# Varying an antibody Fv against the HMA domain of mercuric reductase

The surface covered by this antibody Fv consisted of two helices and their adjoining loops on the HMA domain of mercuric reductase from Shewanella putrefaciens. All structures and binding effects described here were computed, not measured.

Target sequence: MILLSIEGMTCPSCVAHVKEALDAIEGVNKVEISYENARATITTNGGVSVTVLIGAIEALGYIAK

Starting Fv: VH: QVQLVQSGAEVKKPGASVKVSCKASGYTLTDYVMHWVRQAPGQGLEWMGYIIPKAGAIKYNEKFKGKATMTSDTSASTAYMELSSLRSDDTAVYYCARGTEDNQDILDYWGQGTTVTVSS VL: DIVMTQSPSTLSASVGDRVTITCKASQSVFKYLAWYQQKPGKAPKLLISDSNKLQSGVPSRFSGSGSGTEFTLTISSLQPDDFATYFCQQEFAIYLTFGQGTKLEIK

Predicted complex (target, then binder):
Amino acid sequence: MILLSIEGMTCPSCVAHVKEALDAIEGVNKVEISYENARATITTNGGVSVTVLIGAIEALGYIAK
Amino acid sequence: QVQLVQSGAEVKKPGASVKVSCKASGYTLTDYVMHWVRQAPGQGLEWMGYIIPKAGAIKYNEKFKGKATMTSDTSASTAYMELSSLRSDDTAVYYCARGTEDNQDILDYWGQGTTVTVSS
Amino acid sequence: DIVMTQSPSTLSASVGDRVTITCKASQSVFKYLAWYQQKPGKAPKLLISDSNKLQSGVPSRFSGSGSGTEFTLTISSLQPDDFATYFCQQEFAIYLTFGQGTKLEIK
Repeated sequence: MILLSIEGMTCPSCVAHVKEALDAIEGVNKVEISYENARATITTNGGVSVTVLIGAIEALGYIAK
Repeated sequence: QVQLVQSGAEVKKPGASVKVSCKASGYTLTDYVMHWVRQAPGQGLEWMGYIIPKAGAIKYNEKFKGKATMTSDTSASTAYMELSSLRSDDTAVYYCARGTEDNQDILDYWGQGTTVTVSS
Repeated sequence: DIVMTQSPSTLSASVGDRVTITCKASQSVFKYLAWYQQKPGKAPKLLISDSNKLQSGVPSRFSGSGSGTEFTLTISSLQPDDFATYFCQQEFAIYLTFGQGTKLEIK
């Protein structure tokens, strides 16, 4: 389970966009986005690096940590 | 009725600055993201960035960092964009445009545009 | 950046024609694509969001379709008021990008 903070989500559709981008990554099993807490909780099969997950979020223009 | 009214056309010399205003009416400025989009003569649309008036948070297109400065005055219901160190290739029409409540990336209302002409 | 590519660049058509404009994205934007109409000297006007959701006050002869990387705008029976330039725009990444535009001209 990987926890990431996400800055820049300013609208309800932002959650859907991030979730769709992360769900498209091979090895990602579950994505939960908290708009209120600016956070993603990501469950993987263990074969997905944090760097790949951050890269996918940053490609949308958000800041992930 | 939502309306975005921009300041009038400007003619400037190279090296000058210009500040374009965008006055919002018919809605609360702080409830929506405000975008700036430019269109050079005979060209397409180019996104410059946005400001979130409620928080003062700003996102610039990297191309315009150092060129554009976006601000807002919530008491005046007005967004501003200042362009510095003007060059002839800054000649364009500059639009403000509002993001929707559900998706800030959908631009439902646009200002009428402000033509900035930079010539020597 | 997500590059949006429109085709054709210019389209000549007659009143009553059915016209189709295509927009391709350099990566999947899922359903998140908007279409705008722009007349000379005027600001763009939002026509369609989310690939196929017609905006209030837009005539029903306009329709949109597509998902992923390929999208179309269709005008079922062209009217004189429809001669304009059309832009697609991805609404997925917050760094907004537009297609280069398609100018629809009277034949």

Numbering is sequential along each chain. Antibody residues are labelled VH or VL, and unlabelled residues belong to the target.

Initially, VH CDR-H3 lay against Thr10, Cys11 and Ser13. VL CDR-L1 covered the helical His17 and Glu20, while VL CDR-L3 reached from that helix to Leu60, Gly61 and Tyr62. This Fv served as the first lead.

## 1. VL Phe92Leu

VL Phe92Leu was predicted to bind more weakly than the starting Fv. The phenylalanine, in CDR-L3, had rested against His17, Ala21 and Leu60, with its backbone hydrogen-bonded to His17. Leucine may have filled that space less well, but the mutant could not be placed reliably.

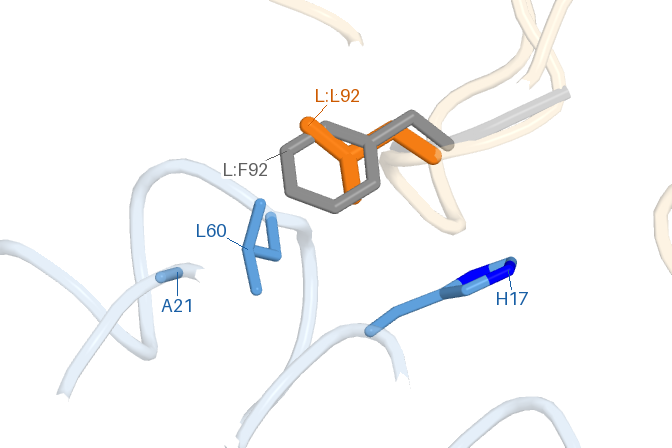
VL Phe92Leu is shown with the old side chain gray, the new one orange, and target His17, Ala21 and Leu60 blue. Only one of the repeated predictions is pictured each time, with dashes for its possible hydrogen bonds; the description keeps to bonds found in a majority of the models.

## 2. VL Phe92Asn

With VL Phe92Asn, the Fv was predicted to bind far more weakly. No dependable structure emerged, though a small polar amide would plausibly be a poor partner for the nonpolar Ala21 and Leu60.

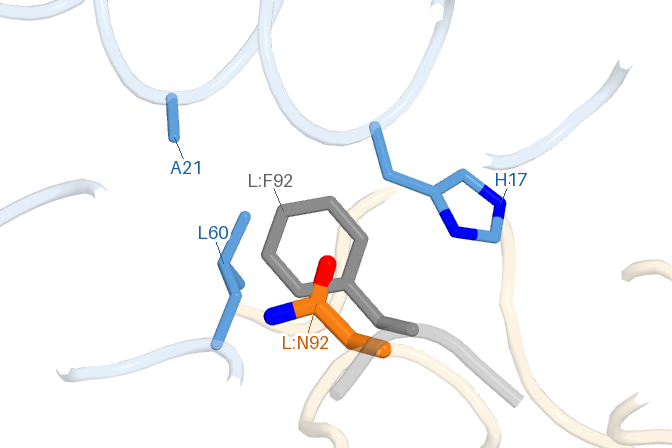
VL Phe92Asn is laid onto the earlier pose beside His17, Ala21 and Leu60.

## 3. VH Ala55Glu and VL Tyr95Phe

The mutant combining VH Ala55Glu and VL Tyr95Phe was predicted to bind more tightly and became the current lead. VH position 55, in CDR-H2, made no lasting contact before or after. Without its hydroxyl, the VL ring touched Leu60 as well as Gly61. That nonpolar contact may have helped, although neither mutation was tested alone.

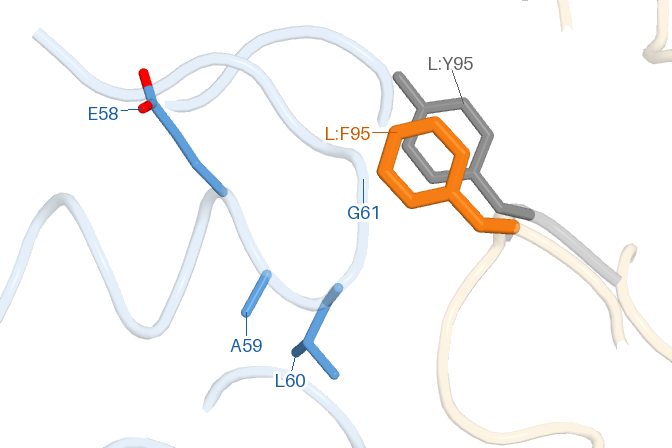
VL Tyr95Phe appears with Glu58, Ala59, Leu60 and Gly61.

## 4. VH Ile52Leu and VH Lys59Glu

Together, VH Ile52Leu and VH Lys59Glu gave an Fv predicted to bind more weakly than the current lead. Within CDR-H2, leucine preserved the contact with Thr10, but glutamate lost the lysine's hydrogen bond to the Gly61 backbone. Removing that donor possibly outweighed a new contact between VL Phe30 and Ala24.

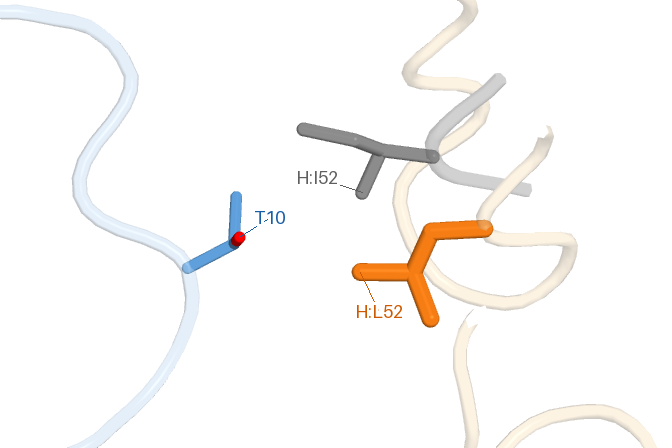
VH Ile52Leu is drawn next to Thr10.

## 5. VH Asp102Asn and VL Phe92Trp

An Fv carrying VH Asp102Asn and VL Phe92Trp was predicted to bind more weakly. The asparagine, in CDR-H3, retained both backbone hydrogen bonds to Ser13, while tryptophan kept the phenylalanine's contacts and added Glu20. The contacts did not explain the decline.

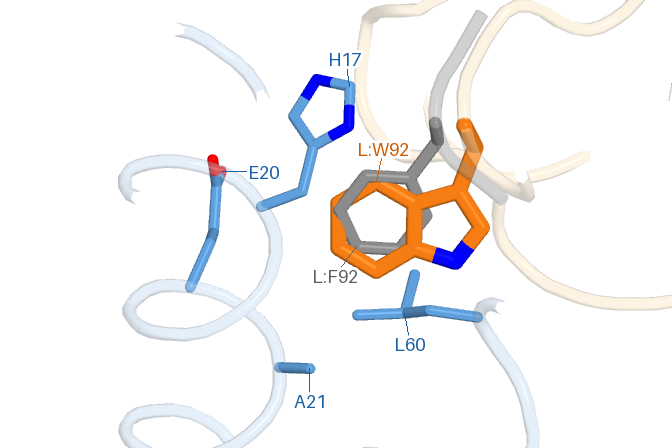
VL Phe92Trp is shown among His17, Glu20, Ala21 and Leu60.

## 6. VH Asn103Phe and VL Phe92Arg

After VH Asn103Phe and VL Phe92Arg, the Fv was predicted to bind much more weakly, and its position was uncertain. A bulky ring replaced the small amide beside Ser13, and a charged side chain replaced the ring against Ala21 and Leu60. Either could have disrupted the fit.

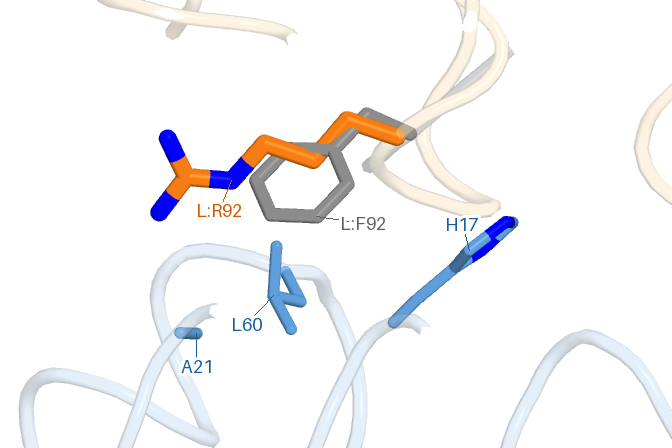
VL Phe92Arg is overlaid on the earlier pose with His17, Ala21 and Leu60.

## 7. VL Phe30His and VL Phe92Tyr

Pairing VL Phe30His with VL Phe92Tyr produced a mutant predicted to bind more weakly. Histidine still lay against Glu20, whereas tyrosine held His17 and Leu60 but lost Ala21. Both rings were more polar than before, which may have made them costlier to bury.

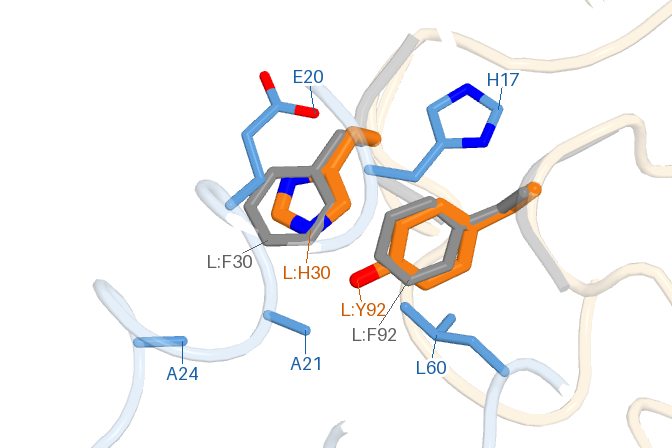
VL Phe92Tyr and VL Phe30His appear with His17, Glu20, Ala21, Ala24 and Leu60.

## 8. VH Tyr50Trp and VL Phe30Trp

The VH Tyr50Trp and VL Phe30Trp mutant was predicted to bind more weakly. VH Tyr50 had made no consistent contact, but its replacement reached Glu7, Gly8 and Ile63 and hydrogen-bonded to the Gly61 backbone. VH Ile52 and VH Gln104 also gained contacts with Gly8, while VL Trp30 stayed on Glu20.

However, VH Lys59 now merely touched Gly61, having lost its hydrogen bond. The larger rings may have shifted the interface into a broader but less favorable arrangement.

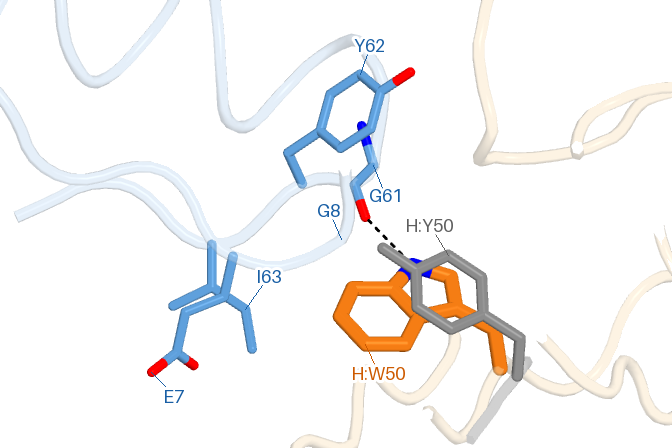
VH Tyr50Trp is shown near Glu7, Gly8, Gly61, Tyr62 and Ile63, with the old binder laid onto the new pose.

## 9. VH Asn103Asp and VL Phe95His

VH Asn103Asp with VL Phe95His left predicted binding essentially unchanged, so the current lead stayed. Aspartate remained against Ser13, but histidine gave up the contacts with Leu60 and Gly61. Elsewhere, VH Lys59 lost its bond to Gly61 and VL Phe30 reached Ala24. Opposing effects may have cancelled.

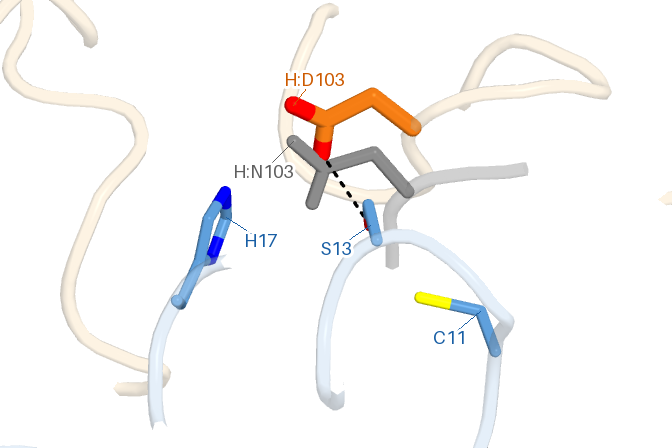
VH Asn103Asp is drawn with Cys11, Ser13 and His17.

## 10. VH Tyr50Asn and VH Asn103Leu

With VH Tyr50Asn and VH Asn103Leu, the Fv was predicted to bind far more weakly, and no trustworthy pose was obtained. Leucine may have suited the polar Ser13 poorly, or the tyrosine may have supported neighboring antibody loops despite lacking a steady target contact.

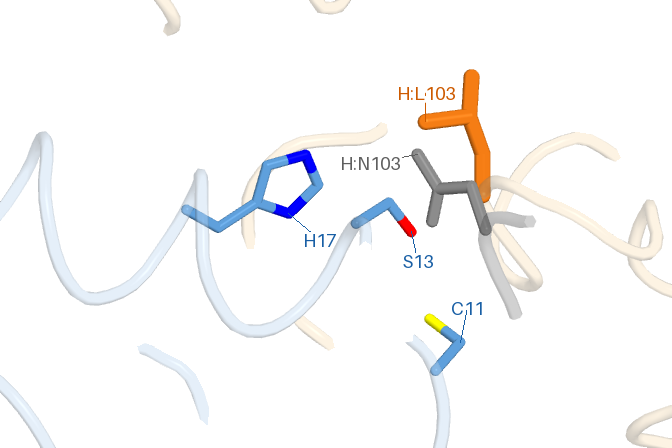
VH Asn103Leu appears beside Cys11, Ser13 and His17.

## 11. VH Asp105Asn

VH Asp105Asn was predicted to bind far more tightly and was carried into the current lead. Both residues only grazed His17, so direct contacts did not account for the gain. Removing a negative charge from the acidic CDR-H3 may have eased repulsion or lowered the cost of shedding water.

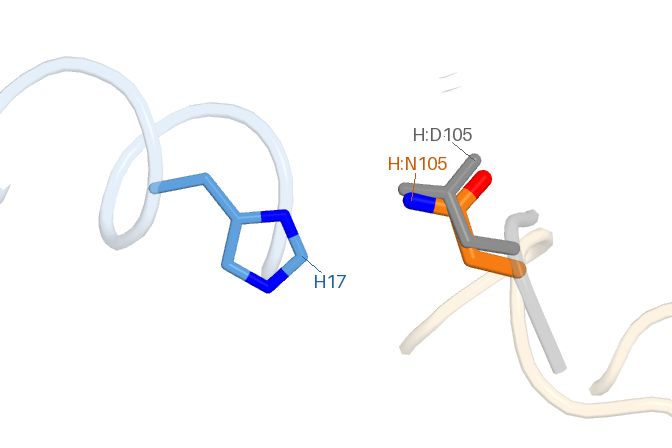
VH Asp105Asn is shown with His17.

## 12. VH Glu101Ile and VH Gln104Phe

Combining VH Glu101Ile and VH Gln104Phe yielded an Fv predicted to bind more weakly. Isoleucine, like glutamate, just brushed Cys11 and Pro12. Phenylalanine lay against Thr10, Cys11 and Cys14 but could not supply the glutamine's hydrogen bond to Thr10, a plausible source of the loss.

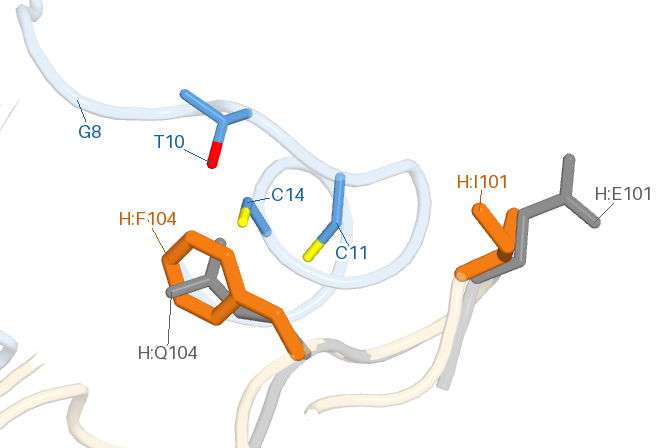
VH Gln104Phe and VH Glu101Ile are drawn with Gly8, Thr10, Cys11 and Cys14.

## 13. VH Asp102Thr and VL Phe92Trp

The mutant bearing VH Asp102Thr and VL Phe92Trp was predicted to bind much more weakly. In the current lead, VH Asp102 bonded to Ser13 through its side chain as well as its backbone, and threonine kept only the backbone bonds. Tryptophan again added Glu20. The missing bond may have mattered, but its effect could not be separated from the larger ring's.

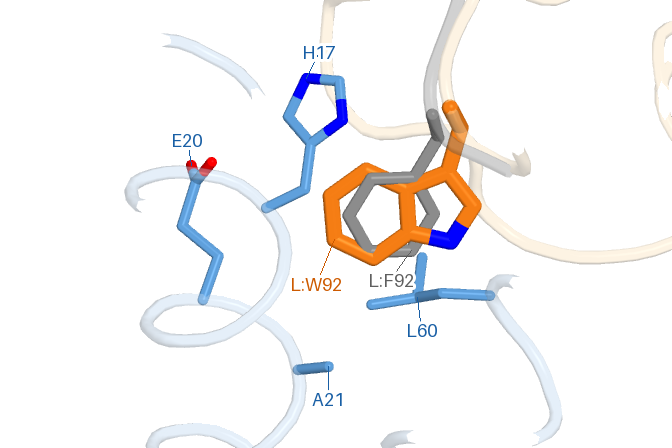
VL Phe92Trp appears alongside His17, Glu20, Ala21 and Leu60.

## 14. VL Phe30Leu and VL Tyr32Leu

VL Phe30Leu plus VL Tyr32Leu gave a mutant predicted to bind far more weakly. Both CDR-L1 rings had rested on Glu20, with the tyrosine also hydrogen-bonding to it and touching His17. Leucines offered neither flat faces nor a hydroxyl, a possible explanation that no reliable structure was available to confirm.

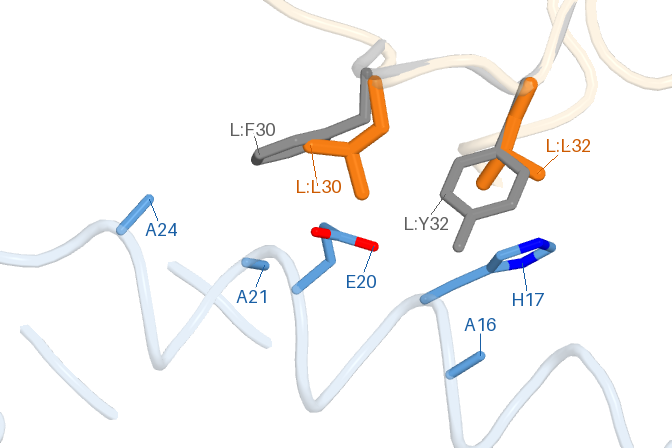
VL Phe30Leu and VL Tyr32Leu are laid onto the earlier pose near Ala16, His17, Glu20, Ala21 and Ala24.

## 15. VH Asn103Asp and VL Phe92Leu

With VH Asn103Asp and VL Phe92Leu, the Fv was predicted to bind more tightly and became the current lead. Aspartate stayed against Ser13 and gained a hydrogen bond to His17. Leucine touched His17 and Leu60, but the Ala21 contact and the backbone bond to His17 were gone.

His17 had thus switched hydrogen-bonding partners. Since this leucine had been unfavorable alone and the aspartate had belonged to a neutral pair, the gain may have depended on their combination or on mutations already adopted.

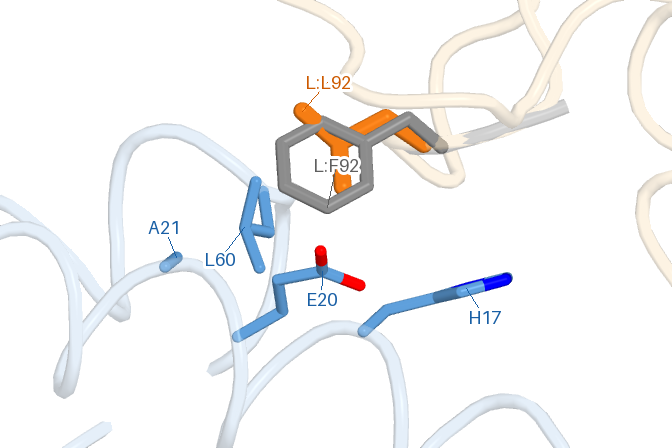
VL Phe92Leu is shown with His17, Glu20, Ala21 and Leu60.

## What the predictions favored

Mutant 15 was the best overall, carrying VH Ala55Glu, VH Asn103Asp, VH Asp105Asn, VL Phe92Leu and VL Tyr95Phe. It was predicted to bind far more tightly than the starting Fv, with a confidently modelled interface.

Final Fv: VH: QVQLVQSGAEVKKPGASVKVSCKASGYTLTDYVMHWVRQAPGQGLEWMGYIIPKEGAIKYNEKFKGKATMTSDTSASTAYMELSSLRSDDTAVYYCARGTEDDQNILDYWGQGTTVTVSS VL: DIVMTQSPSTLSASVGDRVTITCKASQSVFKYLAWYQQKPGKAPKLLISDSNKLQSGVPSRFSGSGSGTEFTLTISSLQPDDFATYFCQQELAIFLTFGQGTKLEIK

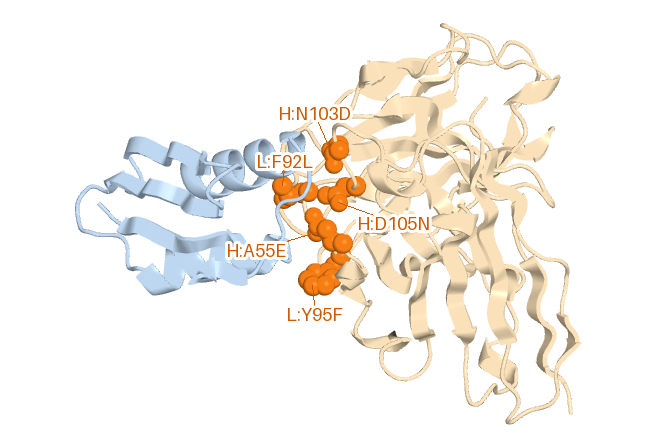
The final complex is shown with the target pale blue, the binder pale orange, and side chains that differ from the start as orange spheres.

Around Thr10, Ser13 and His17, the predictions favored polar partners: VH Gln104, VH Asp102 and, in the final setting, VH Asp103. The clearest single gain came from neutral asparagine at VH position 105.

Over Glu20, they favored the aromatic VL Phe30 and VL Tyr32. Near Leu60 and Gly61, they preferred nonpolar side chains, with phenylalanine at VL position 95 and phenylalanine or leucine, depending on context, at VL position 92. VL Ile94 and VH Lys59 supplied hydrogen bonds to the target's backbone there.

Mutants with polar, charged or larger residues at VL position 92, hydrophobic residues at VH position 103, or replacements for VH Tyr50 all fared worse. Although most of that evidence came from paired mutations, the predictions favored avoiding those changes, even when they added contacts.